# Mutating a minibinder against a GatB/YqeY domain-containing protein

The target is a GatB/YqeY domain-containing protein from a Chloroflexia bacterium.

Target sequence: MSNQTRGTGTIAARLTEDMKEAMRSGDTVSRDTLRYLLAGLKNATIANGGTLDEDGERASLSRQAKQFRQSIEQFEAAGRDDLAGREKGQLQVLERYLPAGIDDDALRTLVTAVADEVGATGPKDMKSVMPVALERAGEGADGRRVNAIVREILAARS

Starting binder sequence: MRPLSELTEAEQYRALRPRAKEFIRANLPHVDPDKVDPGLFAHLLHQWALDGGADEYDREARA

A model of the two together, with the target as the first chain:
Amino acid sequence: MSNQTRGTGTIAARLTEDMKEAMRSGDTVSRDTLRYLLAGLKNATIANGGTLDEDGERASLSRQAKQFRQSIEQFEAAGRDDLAGREKGQLQVLERYLPAGIDDDALRTLVTAVADEVGATGPKDMKSVMPVALERAGEGADGRRVNAIVREILAARS
Amino acid sequence: MRPLSELTEAEQYRALRPRAKEFIRANLPHVDPDKVDPGLFAHLLHQWALDGGADEYDREARA
């Protein structure tokens, strides 16, 4: 029997192996990104009492992905597309380990259904639609994507 | 001030917070570093460190 006590879940094992490969190939950007993600999973494991199943690992990575997206938004708003671009590359590494999110067409369908349920008729109804759309999209879409789609759908109704 | 290798993880965070705030002020002028969500702040601190900030800090500590 091989060792059974290595990690807390399969995503951590994948990150570890990929980090070792990045070290061997000299890919310092991937190596450093993966090390940061592993540190985040370790901290989440400690916070959860020393174990973390795959759903917990995915939640930790999704939270980190949201932090990357928030940071990218701030750098773009400051006209710092150079710094935003670097973080987009790091985010792409992270996203390899998450399931595919809701695509834009599926998100539009979801938001349209929410708008119908709450009786939204235009952009003034953003506060009625956004919380429900966020809840239903869950981890499948970040809030920037949800917001953009909600604005699109509501503008089409005015 | 001491090099990062001589500090605990908690001490490193406290020592580096002012550097992260300077980084935010210089590169994100529309953001108030005292009102940034703690998770985003920790993320920006990490980005600063990767961008050479950790090495810069250690050089200043030895000067």

Every structure and every effect on binding described here is computed, not measured.

## Round 1: F23->M + L44->Q + Q47->K

Upon F23->M + L44->Q + Q47->K, the complex is predicted to form far less readily. In the starting binder, F23 and L44 rest against the target's F75, while Q47 hydrogen-bonds to the target's R86 and Q90. The mutant cannot be placed reliably, so its contacts are unknown. Poorer hydrophobic cover for F75 is a plausible cause, but the mutations cannot be separated. The starting design remains the template, the best design so far, on which each round builds.

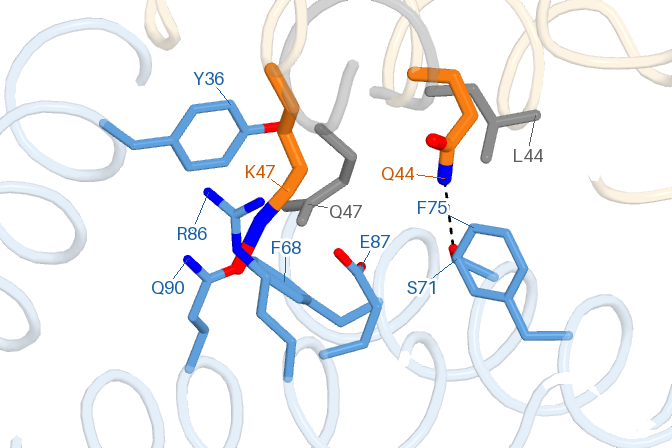
Q47->K and L44->Q, with old side chains in gray, new ones in orange, and target residues including F75, R86, E87 and Q90 in blue. Each close-up shows one of several predicted models, with close polar atoms joined by dashes; the text follows the consensus of the predictions, so the two can differ.

## Round 2: F23->W

Bearing F23->W, the binder is predicted to bind with about unchanged strength. The larger ring, on the binder's first helix, keeps the contact with target F75 and reaches target L83. Binder H43 gains a hydrogen bond to target Y36, but binder N27 loses its own contact with L83, so the changes may offset one another. The template keeps F23.

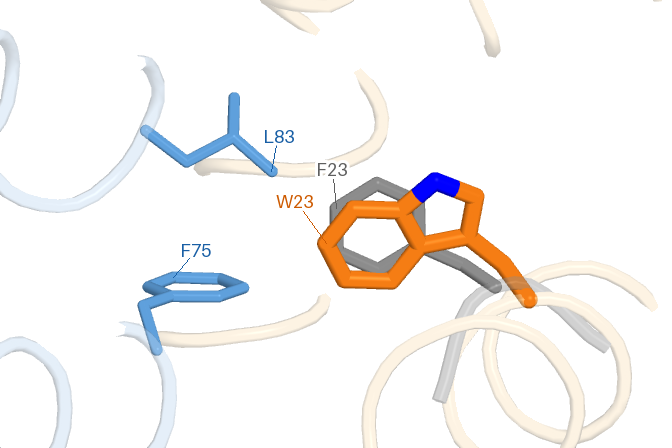
F23->W beside target F75 and L83.

## Round 3: L40->V

L40->V — predicted call: worse. On the binder's second helix, L40 lies against target Q70 and S71. The shorter valine reaches only Q70, and binder H30 stops packing against target Q74. Leucine's extra length seems to fill this spot better, and it stays.

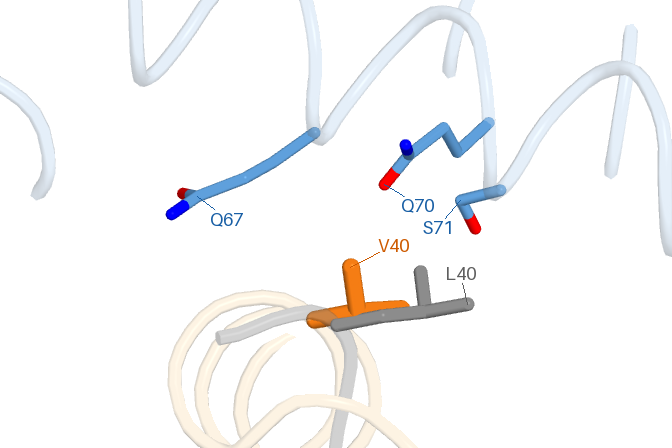
L40->V with target Q67, Q70 and S71.

## Round 4: A42->S + H46->M

Upon A42->S + H46->M, the modelled complex forms more readily. Both sit on the second helix, where position 42 has no lasting target contact before or after. H46 leans on target Y36, whereas methionine only grazes it. However, binder H43 now hydrogen-bonds to Y36 and binder L50 packs against it, so the gain may come through these neighbours. Neither mutation can be credited alone, and both enter the template.

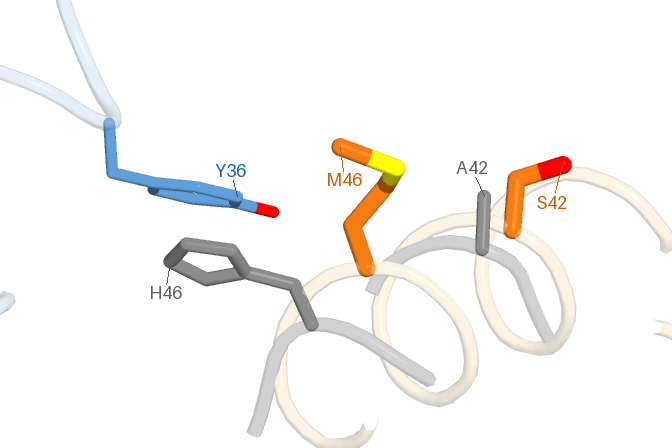
H46->M and A42->S with target Y36.

## Round 5: L28->A + H30->L

Bearing L28->A + H30->L, the binder is expected to bind far less strongly. Both lie in the loop after the first helix. L28 covers target Q74 and F75, but the small alanine loses F75. At position 30, leucine has no polar side chain, leaving a backbone hydrogen bond to Q74, and it keeps target A77 but loses A78. Binder P29 picks up A78, apparently too little compensation. Neither mutation is kept.

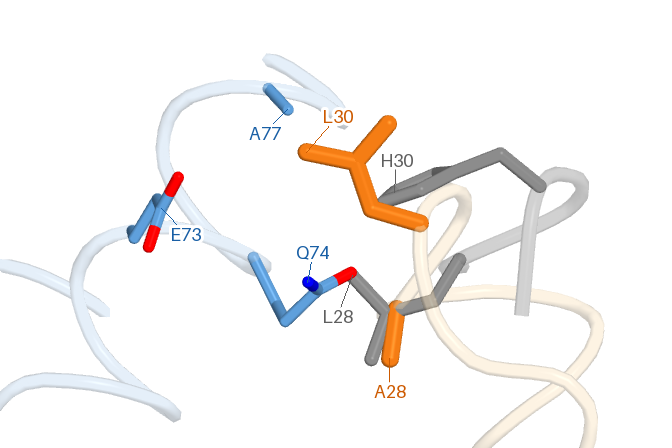
H30->L and L28->A near target E73, Q74 and A77, with the old binder laid onto the new pose.

## Round 6: N27->W + L40->H

N27->W + L40->H — predicted call: far worse. Binder N27 hydrogen-bonds to target R80, while tryptophan finds no stable partner. H40 trades leucine's packing for hydrogen bonds to target Y36 and S71 and contact with Q67 and F68. The binder shifts, separating its F23 from target F75 and loosening its loop from target Q74. The new hydrogen bonds seem to cost more elsewhere than they return, and the template stands.

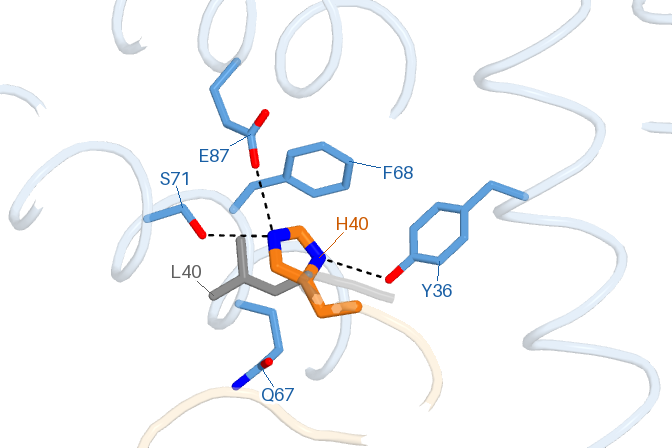
L40->H among target Y36, Q67, F68, S71 and E87, with the old binder laid onto the new pose.

## Round 7: L40->F

Upon L40->F, the complex is predicted to form less readily. Phenylalanine retains target Q70 and S71 and adds Q74, but binder H30 loses its packing on Q74, just as it does with valine. Since a smaller and a larger side chain both fall short, position 40 probably needs a close fit. L40 stays.

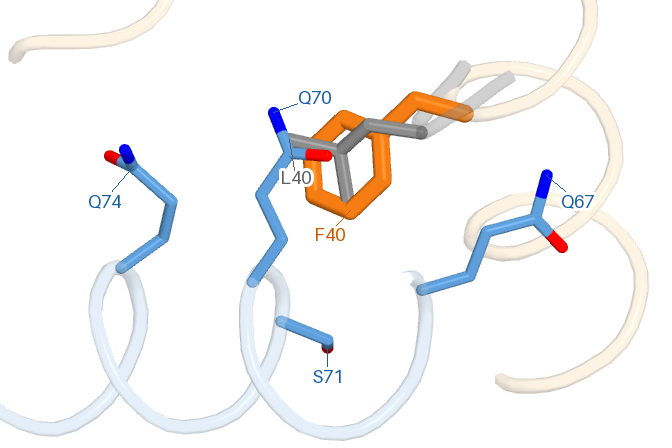
L40->F with target Q67, Q70, S71 and Q74.

## Round 8: F23->D + V31->A + L44->N

Bearing F23->D + V31->A + L44->N, the binder is predicted to bind far less strongly. No trustworthy arrangement of the complex emerges. In the template, loop residue V31 touches target Q74, and F23 and L44 meet target F75. As in round 1, both of these F75 partners change together, which suggests that its aromatic ring needs hydrophobic neighbours. The mutations are dropped.

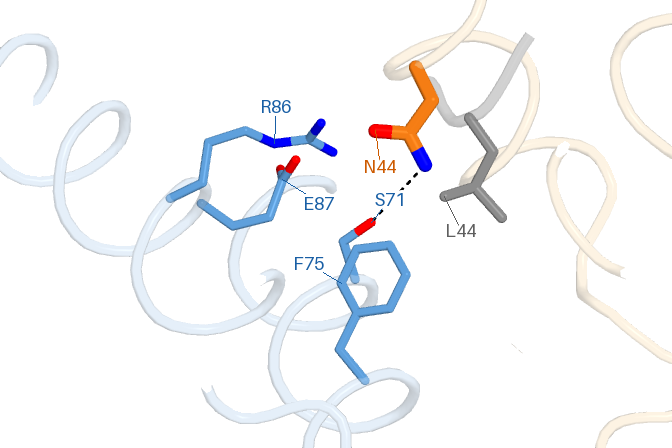
L44->N with target S71, F75, R86 and E87.

## Round 9: M46->R

M46->R — predicted call: better. Where methionine only brushes target Y36, arginine packs against it and hydrogen-bonds to its backbone. Binder Q47 also settles against Y36, and binder D51 against target R86. Arginine likely suits the site because its long stem supplies packing while its tip donates a hydrogen bond. R46 joins the template.

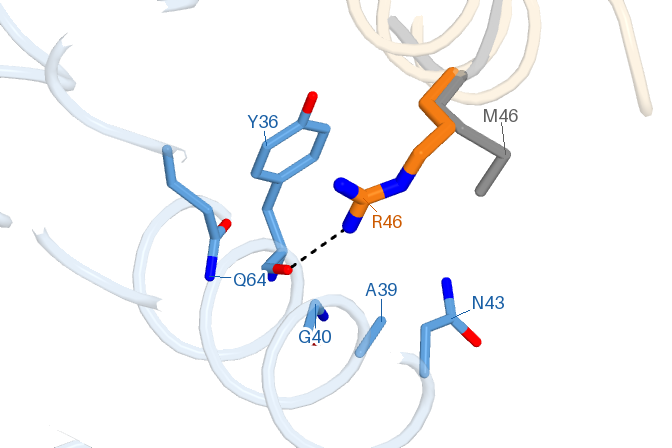
M46->R with target Y36, A39, G40, N43 and Q64.

## Round 10: F23->W + D37->E + R46->H

Upon F23->W + D37->E + R46->H, the modelled complex forms less readily. W23 still meets target F75, and loop position 37 gives up only a faint contact with target Q70. H46 touches target Y36 but lacks arginine's bond to the backbone, and binder H43 and Q47 stop packing against Y36. Position 46 is the likeliest cause, though it is not isolated. The template is unchanged.

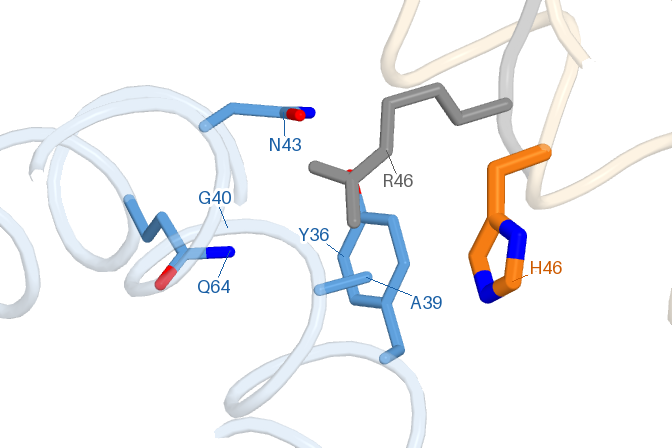
R46->H with target Y36, A39, G40, N43 and Q64.

## Round 11: D37->E

Bearing D37->E alone, the binder has about the same predicted binding strength. Either acid merely skims target Q70, so the extra length seems to matter little. Together with round 2, this strengthens the suspicion that R46->H drives the loss in round 10. D37 stays.

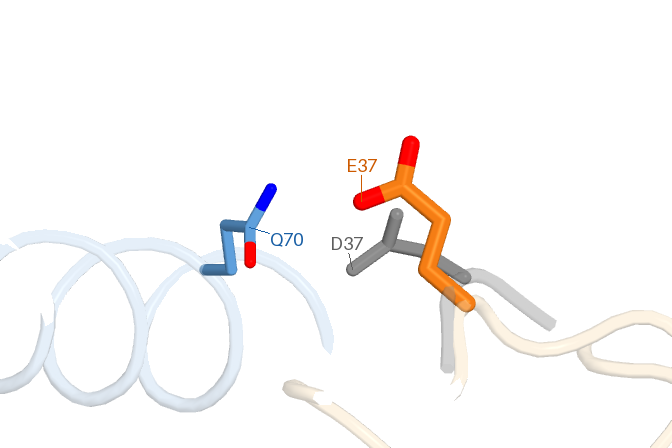
D37->E beside target Q70.

## Round 12: L28->I + H43->K + R46->Q

L28->I + H43->K + R46->Q — predicted call: far worse. I28 keeps leucine's contacts and adds target A78. On the second helix, H43 hydrogen-bonds to target Y36, S71 and E87, a network that lysine replaces with a salt bridge to E87. Q46 loses the bond to the Y36 backbone, and binder Q47 loses its bonds to target E87 and Q90. These polar losses probably dominate, and the set is rejected.

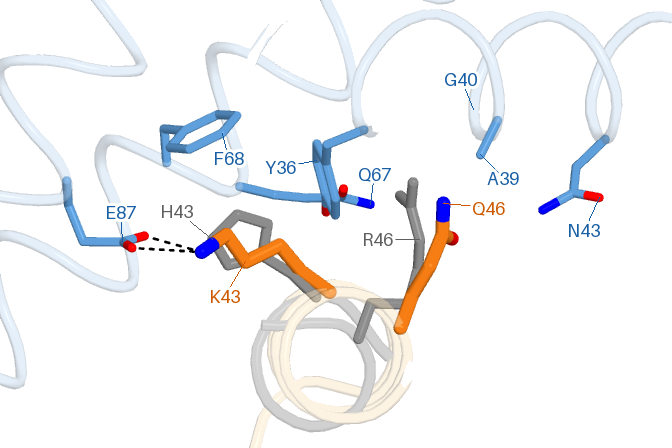
H43->K and R46->Q with target residues including Y36, Q67, F68 and E87.

## Round 13: E22->A

Upon E22->A, the complex is predicted to form about as readily. Neither glutamate nor alanine at this first-helix position makes a lasting target contact, which fits the lack of effect. The template keeps E22.

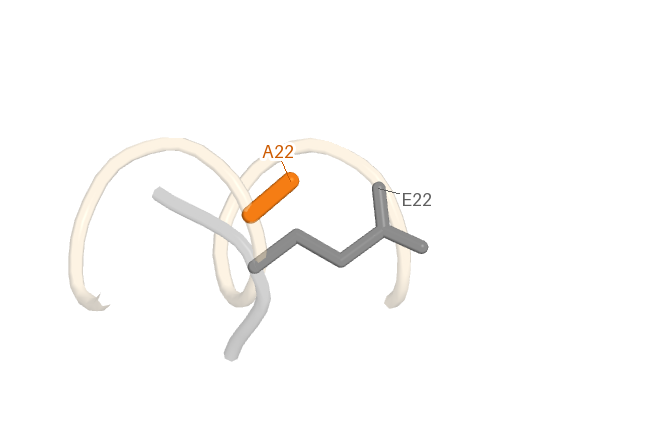
E22->A, with no target residue close enough to be drawn.

## Round 14: H43->R

Bearing H43->R, the binder is expected to bind far less strongly. Arginine still packs against target Y36, Q67 and F68, and it forms a salt bridge with E87 and a hydrogen bond to Q90. Yet histidine's bonds to Y36 and S71 disappear, and the binder shifts, breaking the links from its N27 to target R80 and from its R46 to the Y36 backbone. The compact histidine ring appears to hold an alignment that a long, charged side chain cannot. H43 stays.

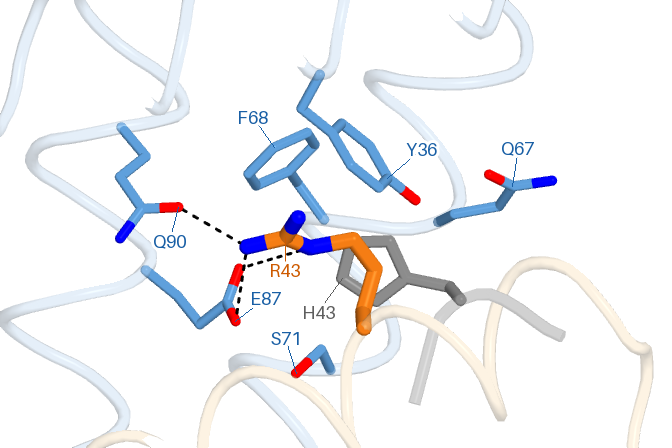
H43->R among target Y36, Q67, F68, S71, E87 and Q90.

## Round 15: Y13->H + R46->H

Y13->H + R46->H — predicted call: far worse. Position 13, on the first helix, has no persistent target contact in either form. H46 again lacks the bond to the backbone of target Y36, and binder H43 and Q47 withdraw from Y36, although Q47 gains bonds to target R86. The contacts do not clearly explain why the drop exceeds that of round 10. Both mutations are discarded.

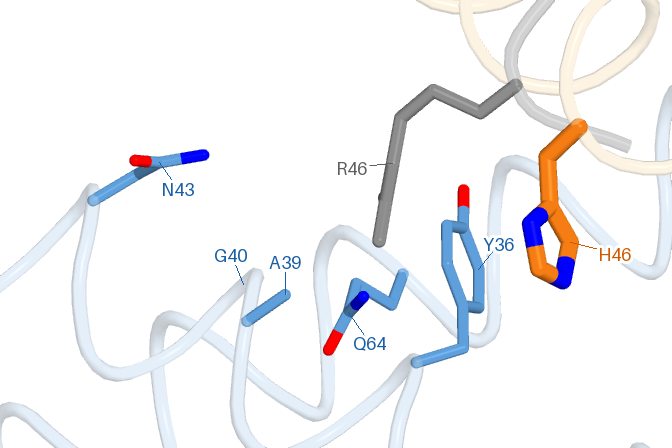
R46->H near target Y36, A39, G40, N43 and Q64.

## Round 16: N27->W

Upon N27->W, the modelled complex forms less readily. This first-helix position exchanges its hydrogen bond to target R80 for packing against target L83, while binder F23 loses target F75, as in round 6. A small polar side chain seems to suit R80 without crowding the hydrophobic patch nearby. N27 stays.

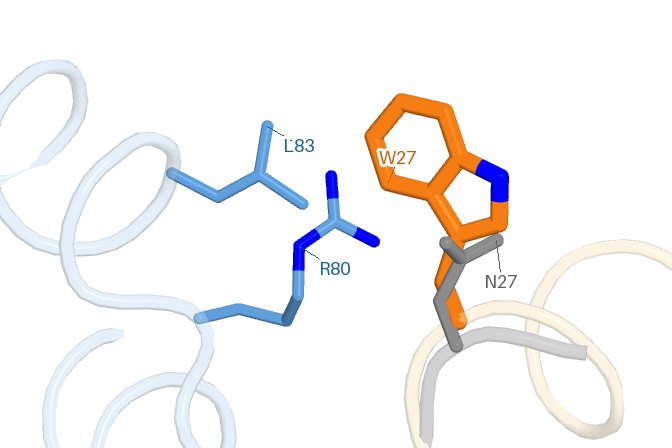
N27->W with target R80 and L83.

## Round 17: H43->R + R46->Q + D51->E

Bearing H43->R + R46->Q + D51->E, the binder is predicted to bind far less strongly. R43 again lacks histidine's bonds to target Y36 and S71. Q46 hardly reaches Y36, and binder Q47 and L50 lose it. E51, on the second helix, forms a salt bridge with target R86 but also approaches target D82, a like charge. H43->R causes a large drop alone, so the share of the others is uncertain. The template stands.

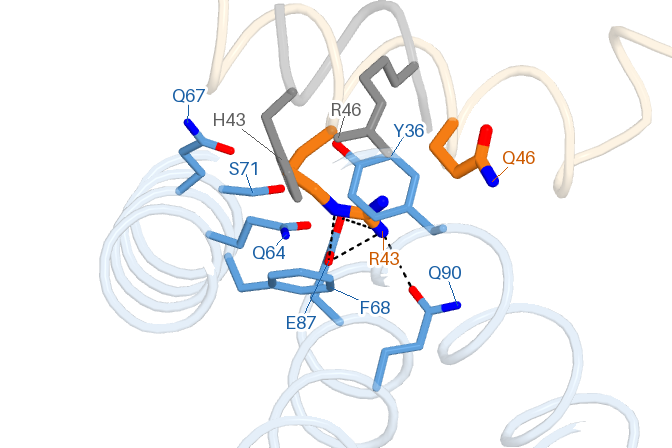
H43->R and R46->Q with target residues including Y36, S71, E87 and Q90.

## Round 18: F23->W + L28->I + D58->N

F23->W + L28->I + D58->N — predicted call: better. W23 keeps target F75 and adds L83, while I28 keeps target Q74 and F75 and adds A78. Position 58, on the third helix, has no lasting target contact either way. Broader hydrophobic cover around F75 is a reasonable explanation, but F23->W alone makes little difference in round 2 and the others are never isolated. All three enter the template.

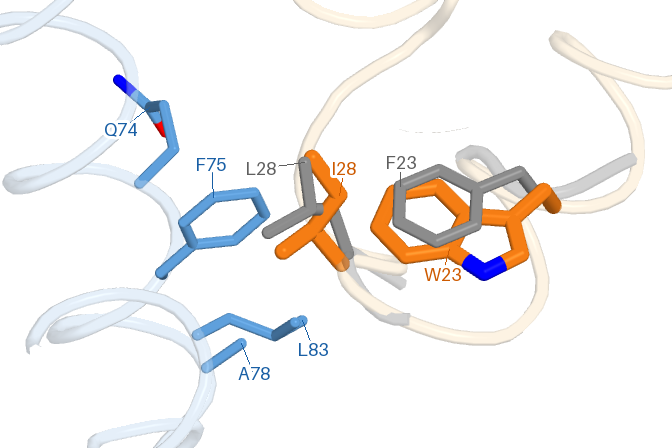
L28->I and F23->W with target Q74, F75, A78 and L83.

## Round 19: R46->L + Q47->R + D51->Q

Upon R46->L + Q47->R + D51->Q, the complex is predicted to form less readily. L46 rests on target Y36, but its side chain cannot bond to the backbone. R47 keeps the bond to target Q90, touches F68 and forms a salt bridge with E87. Neutral Q51 replaces the salt bridge to target R86 with a hydrogen bond and packing. The losses at 46 and 51 may outweigh any gain at 47, and none is kept.

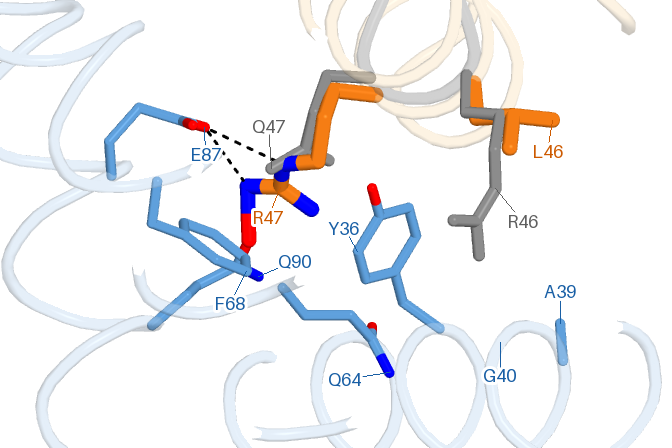
Q47->R and R46->L with target residues including Y36, F68, E87 and Q90.

## The final design

The best design is the template from round 18, predicted to bind far better than the start. It carries F23->W + L28->I + A42->S + H46->R + D58->N, and its interface is modelled with confidence.

Final sequence: MRPLSELTEAEQYRALRPRAKEWIRANIPHVDPDKVDPGLFSHLLRQWALDGGADEYNREARA

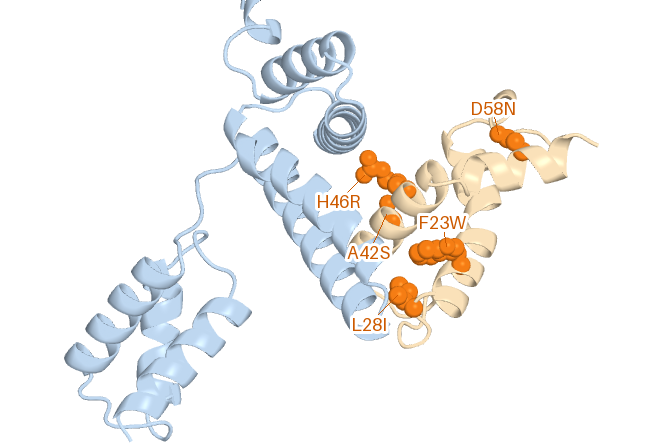
The whole final complex, with the target in pale blue, the binder in pale orange and side chains that differ from the start as orange spheres.

## What this target wants from a binder

The predictions favor hydrophobic cover around target F75: an aromatic ring at binder position 23, leucine or isoleucine at 28, and leucine at 44. At the edge of this patch, they favor binder N27 and H30 as hydrogen-bond partners for target R80 and Q74, and leucine at 40 against target Q70 and S71.

Along the binder's second helix, they favor well-placed polar groups. Histidine at 43 links target Y36, S71 and E87, and arginine at 46 engages Y36 through both packing and a bond to its backbone. The best design also keeps Q47 for target E87 and Q90, L50 for Y36 and D51 for R86, along with first-helix E9 for target K42, though none of these is tested alone.

The predictions argue against long cationic side chains at 43, valine or phenylalanine at 40, and tryptophan at 27. Combined mutations also warn against giving up arginine at 46, trimming the loop's contacts, or putting polar residues at 23 and 44. Above all, they disfavor a new contact that comes at the price of the packing and hydrogen bonds around it.